# Nanobody design against a ParE-like toxin domain

A tryptophan on a helix marks this site on the target, a ParE-like toxin domain-containing protein from Pectobacteriaceae. Aliphatic and charged helical residues accompany it, and a basic patch lies nearby.

Target sequence: MNISQNKAPLWISEKANILLKQVNTGRVIPRRTHGKKYQTLRVNKRWRLLSRDGTSWELLNHNDYNNLIDK

Starting nanobody: QVQLVESGGGLVQAGGSLRLSCAASGRTSGIIAMGWFRQAPGKEREFVAAIFLISGTTYYADSVKGRFTISRDNAKNTVYLQMNSLKPEDTAVYYCAALDLLDDGDLKEDPAYWGQGTQVTVSS

Co-folded model of the target and the binder:
Amino acid sequence: MNISQNKAPLWISEKANILLKQVNTGRVIPRRTHGKKYQTLRVNKRWRLLSRDGTSWELLNHNDYNNLIDK
Amino acid sequence: QVQLVESGGGLVQAGGSLRLSCAASGRTSGIIAMGWFRQAPGKEREFVAAIFLISGTTYYADSVKGRFTISRDNAKNTVYLQMNSLKPEDTAVYYCAALDLLDDGDLKEDPAYWGQGTQVTVSS
């Protein structure tokens, strides 16, 4: 699984990487969103992970995530 | 529930060294990082150091870089803060903190769990 880091502090990116490793082991299950087309994970109250294809992941702040989902 | 227990605080002369320990117990499987904050009288609590438990990656406040070293012993669910070259301005209550993978916490702002604190006093 790949992360595209977008202006996040390094410790947020490290937490995000740990979340994605737990997805790979089946311990964490991403949510479906955008009509079940996308997968998402909550990193904290200000940061989200989004995948449009289930393999590539973007780390987005809250505002960028909401703008993407609304389109 | 997670409990964090600090030890190793005390009184030390400037230029001296002190080692803090923090042991985590309870439901620790979700903890991904542990670290230290400190609060001096009349000041806001500030970040000191943290370590991600699996990777071993460390983060330090600028005021302690080169003097303090954080380490972990994963078999004991314990982190250590080795404090060298202590200065009177390092005097504070030092709090252990832990970050959970699934909580909304942030390593530097709002960790999920806190210890009771241990006093460090550095005399001139």

All structures and outcomes here are computed predictions, with no binding measurements behind them. Each variant is built on and compared with the reference, the best design so far. Numbering is sequential along each chain, not an antibody scheme, and all mutations are in the nanobody.

## The CDR loops along the helix

It would seem that p.Ser29Trp/p.Leu102Val leaves predicted affinity lower. In the starting nanobody, Ser29 of CDR1 has no lasting contact, while Leu102 of CDR3 grazes target Leu19 and Val28. The variant cannot be placed reliably, and such light contacts do not explain why. The starting design remains the reference.

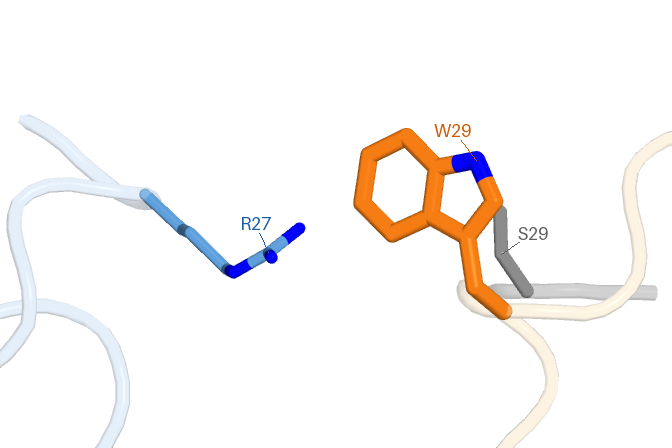
The p.Ser29Trp mutation beside target Arg27, with the old side chain gray, the new one orange and target residues blue. Each close-up shows one of several predicted models, with close polar atoms joined by dashes; the description keeps to bonds found in a majority of the models.

The computed verdict on p.Phe52Tyr/p.Tyr59Ile/p.Leu101Arg/p.Asp104Glu is greatly reduced binding. In CDR2, Phe52 rests against target Trp11, Glu14 and Ile18, while Tyr59 covers target Leu10 and Trp11 and hydrogen-bonds to Glu14. In CDR3, Leu101 meets target Ile18 and Leu19, and Asp104 forms a salt bridge with target Arg42. The variant has no dependable pose. Losing the tyrosine and putting charge against aliphatic residues are both plausible causes.

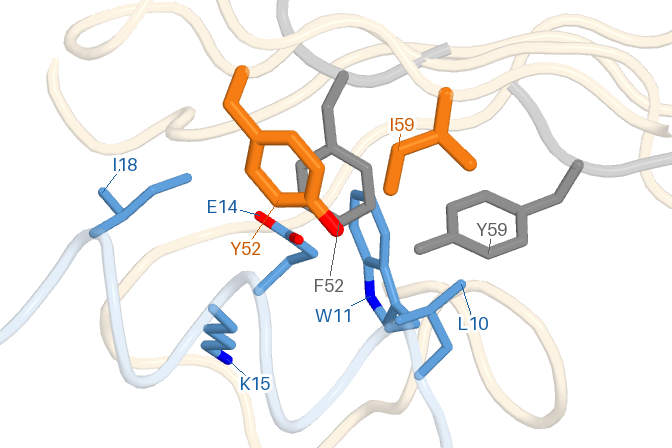
The p.Phe52Tyr/p.Tyr59Ile mutations with target Leu10, Trp11, Glu14, Lys15 and Ile18.

For p.Ser55Gly/p.Asp103Ser, predicted binding is higher, and this variant becomes the reference. CDR2 position 55 gives up its hydrogen bond to target Glu14, while CDR3 position 103 keeps its backbone bond to target Lys15. Nanobody Asp110 also loses its salt bridge with target Lys45. The contacts do not account for the gain.

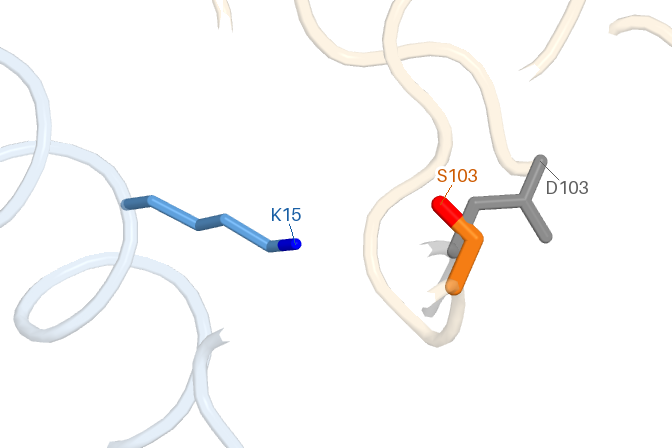
The p.Asp103Ser mutation beside target Lys15.

It would seem that p.Ile54Asn leaves modelled affinity lower, so it is dropped. This CDR2 position trades a glancing contact with target Glu14 for an equally faint one with Lys21, too little to explain the loss.

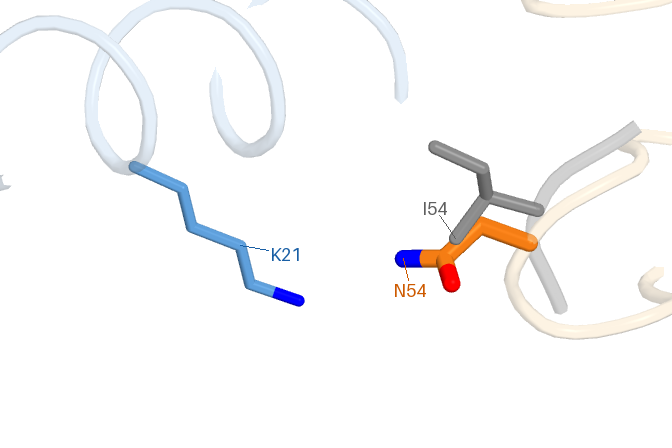
The p.Ile54Asn mutation beside target Lys21.

## Target Trp11 and its surroundings

The predicted verdict on p.Ile32Val/p.Asp104Arg/p.Asp106Trp/p.Leu107Tyr is sharply reduced binding. In the reference, Ile32 of CDR1 lies against target Lys15 and Ile18. In CDR3, Asp104 pairs with target Arg42, Asp106 hydrogen-bonds to target Trp11 and Asn44, and Leu107 leans on that tryptophan. No trustworthy complex emerges for the variant. Removing acids and adding arginine beside a basic patch probably hurts, though no single mutation is isolated.

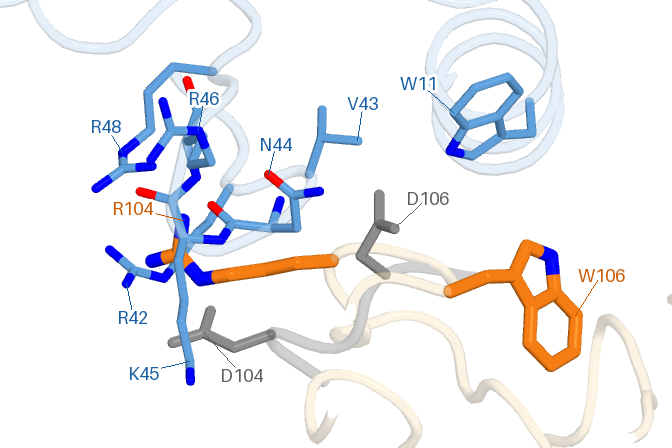
The p.Asp104Arg/p.Asp106Trp mutations laid onto the reference pose, with target Trp11, Arg42, Asn44, Lys45 and Arg46.

For p.Ile54Ser/p.Lys108Phe/p.Glu109Thr/p.Ala112Asp, computed binding is higher, and all four mutations enter the reference. In CDR3, Phe108 takes over the lysine's contact with target Trp11, plausibly offering the indole a better nonpolar partner, although the gain belongs to the set. Nanobody Ser54 only brushes target Ile18, and positions 109 and 112 lack steady contacts before and after.

Elsewhere, nanobody Leu99 now meets target Trp11, and nanobody Tyr59 hydrogen-bonds to that residue's backbone. Nanobody Asp106 loses its bond to the tryptophan, and Asp104 shifts its packing from target Arg42 to Asn44.

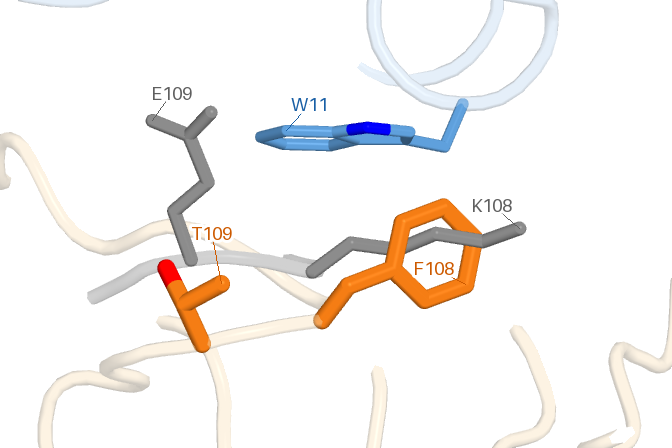
The p.Lys108Phe/p.Glu109Thr mutations with target Trp11.

It would seem that p.Tyr59Ser leaves predicted affinity far lower. The nanobody's tyrosine covers target Leu10 and Trp11 and hydrogen-bonds to Glu14 and the Trp11 backbone, whereas serine holds no steady contact. Serine retains a hydroxyl but presumably lacks the ring's reach and surface. Tyr59 stays.

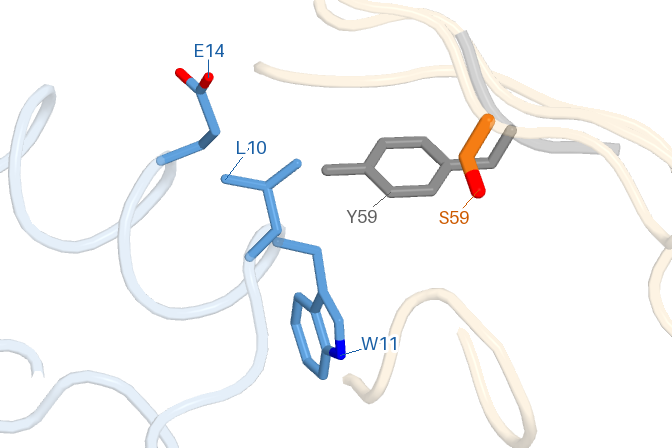
The p.Tyr59Ser mutation with target Leu10, Trp11 and Glu14.

The modelled verdict on p.Gly55Ser/p.Phe108Tyr is essentially unchanged binding, so the reference stands. Nanobody Ser55 regains its hydrogen bond to target Glu14, and Tyr108 sits against target Trp11 as phenylalanine does. Unless the effects cancel, either ring serves and the restored bond adds little.

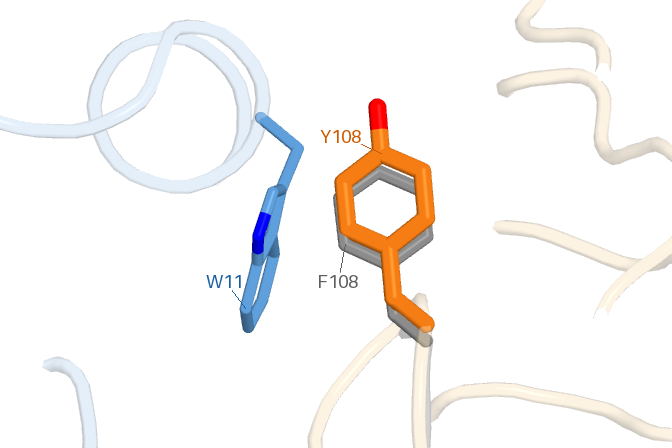
The p.Phe108Tyr mutation beside target Trp11.

For p.Phe52Gln/p.Leu101Thr, expected binding is much lower. Nanobody Phe52 and Leu101 share target Ile18, with the former also covering Trp11 and Glu14 and the latter Leu19. The variant has no convincing placement, perhaps because smaller, more polar side chains cover this largely hydrophobic surface poorly.

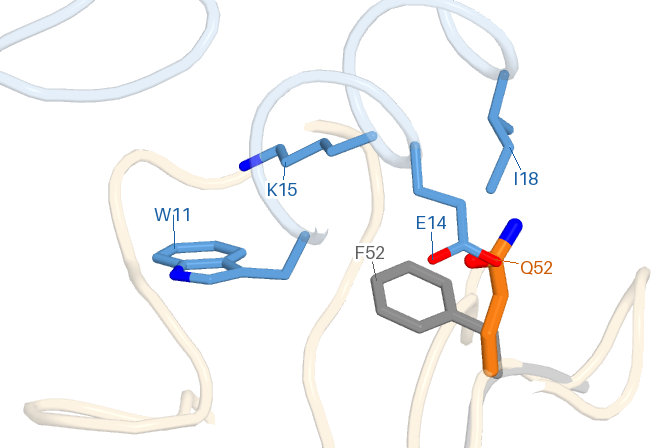
The p.Phe52Gln mutation laid onto the reference pose, with target Trp11, Glu14, Lys15 and Ile18.

It would seem that p.Asp106Glu leaves predicted affinity higher, making this the new reference. Nanobody Asp106 at this stage only rests against target Trp11. Glutamate keeps that contact and adds a hydrogen bond to target Asn44 and a salt bridge with Arg46. Aspartate reaches each of these in earlier designs, so the extra methylene probably helps by engaging both together.

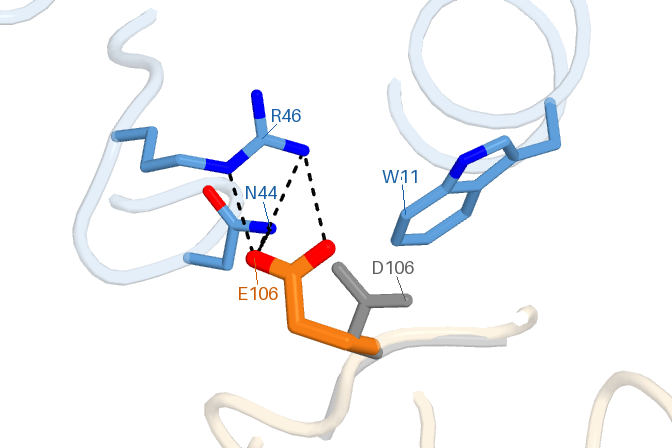
The p.Asp106Glu mutation with target Trp11, Asn44 and Arg46.

## The helical face around target Ile18

The computed verdict on p.Ser54Tyr/p.Leu101Pro/p.Gly105Tyr/p.Glu106Asp is greatly reduced binding. Nanobody Leu101 lies against target Ile18, Leu19 and Gln22, and its backbone hydrogen-bonds to Lys15. Nanobody Ser54 and Gly105 merely skim the target. The variant's pose is uncertain: proline may distort CDR3, the tyrosines may crowd the interface, and the favorable glutamate is gone.

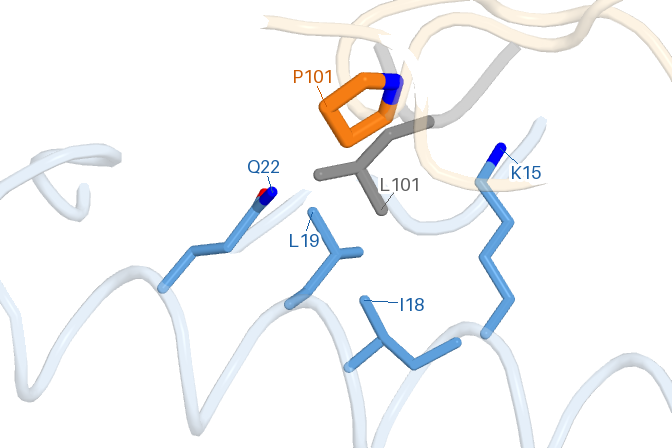
The p.Leu101Pro mutation with target Lys15, Ile18, Leu19 and Gln22.

For p.Leu101Gln/p.Ser103Glu, predicted binding is far lower. Nanobody Gln101 only grazes the residues that leucine holds and loses the backbone bond to target Lys15. Position 103 keeps its own bond to that lysine, and nanobody Asp104 gains one to the backbone of target Lys45. Lost hydrophobic packing is a likely cause, though the added charge may contribute.

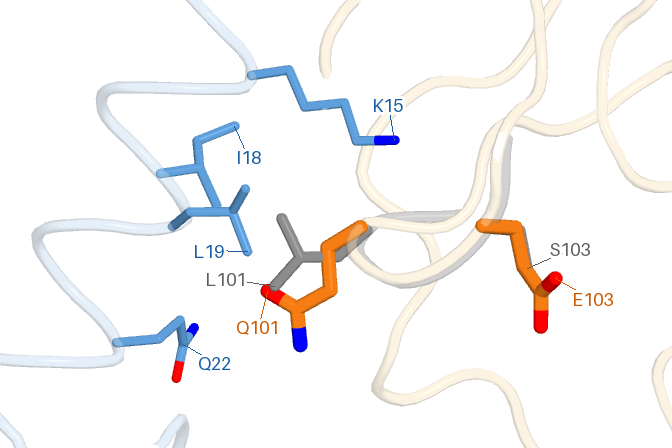
The p.Leu101Gln/p.Ser103Glu mutations with target Lys15, Ile18, Leu19 and Gln22.

It would seem that p.Phe52Trp/p.Thr57Gln/p.Leu99Val/p.Leu107Phe leaves modelled affinity much lower. Nanobody Phe52, Leu99 and Leu107 all adjoin target Trp11, and Thr57 of CDR2 hydrogen-bonds to target Glu14. No reliable arrangement is found for the variant. The replacements around the tryptophan remain hydrophobic, suggesting that shape matters too, although the threonine change could also be responsible.

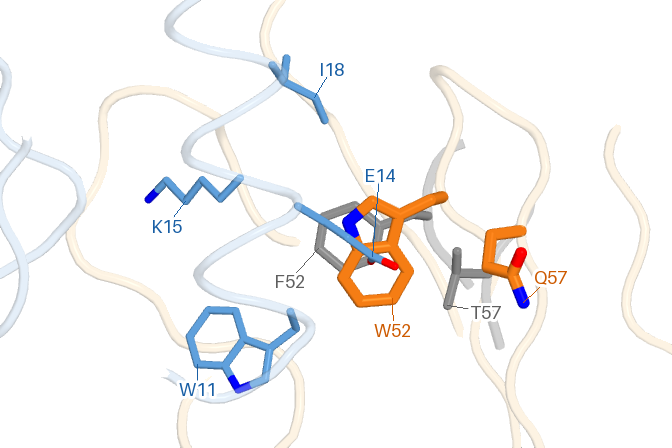
The p.Phe52Trp/p.Thr57Gln mutations with target Trp11, Glu14, Lys15 and Ile18.

The predicted verdict on p.Leu101Phe is reduced binding. The ring keeps target Leu19 and Gln22 and reaches Arg27 and Val28, but gives up Ile18 and the backbone bond to Lys15. New hydrogen bonds, from nanobody Ser29 to target Arg27 and from nanobody Asp104 to the target Lys45 backbone, do not compensate. Phenylalanine appears too bulky for leucine's place, and Leu101 stays.

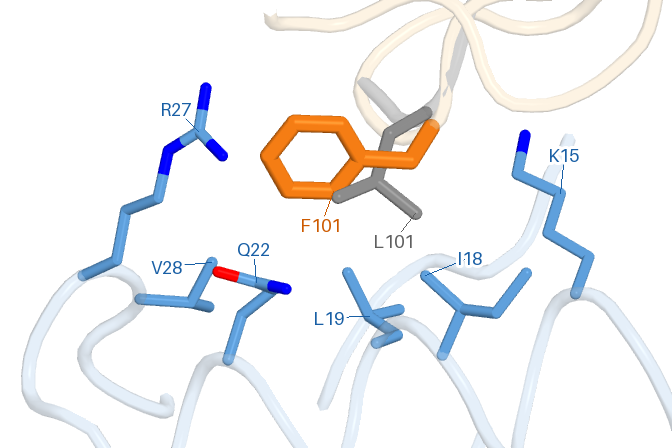
The p.Leu101Phe mutation with target Lys15, Ile18, Leu19, Gln22, Arg27 and Val28.

## CDR3 beside the indole

For p.Leu107Ser, computed binding is far lower. Nanobody Leu107 presses against target Trp11, and with serine there the complex cannot be modelled with confidence. As a lone mutation, this suggests that nonpolar cover for the indole matters greatly at this position.

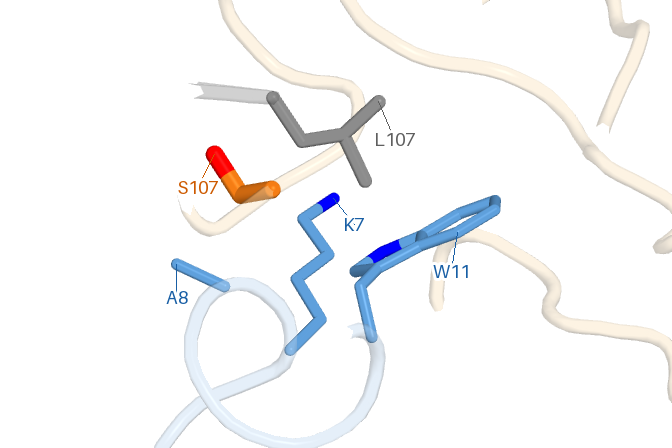
The p.Leu107Ser mutation with target Lys7, Ala8 and Trp11.

It would seem that p.Leu53Ser/p.Gly105Tyr/p.Glu106Asp/p.Phe108Arg leaves predicted affinity much lower. Leu53 of CDR2 has no stable contact, and nanobody Gly105 lightly touches target Trp11 and Asn44. Nanobody Glu106 and Phe108 both flank the tryptophan. The variant's placement is unresolved; shortening the acid and exchanging a ring for a positive charge may both contribute.

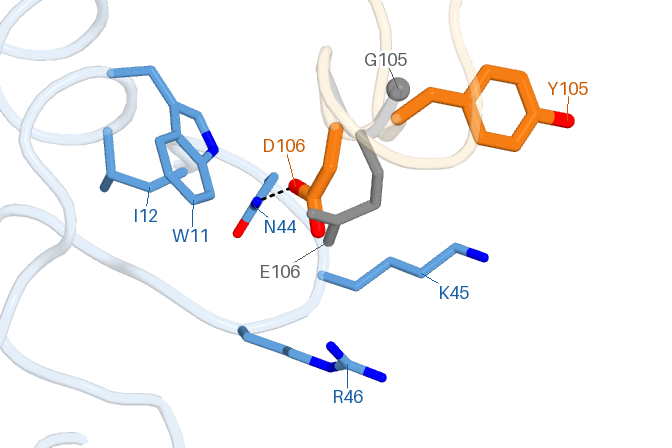
The p.Gly105Tyr/p.Glu106Asp mutations with target Trp11, Ile12, Asn44, Lys45 and Arg46.

## The interface as a whole

The best design carries p.Ile54Ser/p.Ser55Gly/p.Asp103Ser/p.Asp106Glu/p.Lys108Phe/p.Glu109Thr/p.Ala112Asp. It is predicted to bind far better than the starting nanobody, with a confidently modelled interface.

Final nanobody: QVQLVESGGGLVQAGGSLRLSCAASGRTSGIIAMGWFRQAPGKEREFVAAIFLSGGTTYYADSVKGRFTISRDNAKNTVYLQMNSLKPEDTAVYYCAALDLLSDGELFTDPDYWGQGTQVTVSS

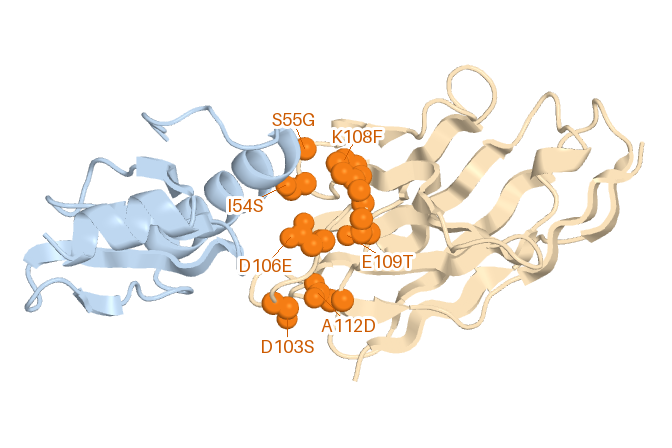
The whole final complex, with the target pale blue, the nanobody pale orange and side chains that differ from the start as orange spheres.

The predictions favor a nanobody that surrounds target Trp11 with its own Phe52, Tyr59, Leu99, Leu107 and an aromatic residue at 108. Single mutations most directly support tyrosine at 59, leucine at 107, glutamate at 106 and leucine at 101, which fits against target Ile18, Leu19 and Gln22. Nanobody Ile32 adds cover for target Lys15 and Ile18.

The favored polar contacts link nanobody Thr57 and Tyr59 to target Glu14, and the CDR3 backbone to target Lys15. Acids suit the basic patch, with nanobody Asp104 facing target Arg42 and nanobody Glu106 reaching target Asn44 and Arg46.

The predictions argue against small polar residues at nanobody positions 59 and 107 and a larger ring at 101. Replacing Phe52, putting a polar residue or proline at 101, and placing arginine at 104 or 108 also look unfavorable, though that evidence comes only from combined mutations.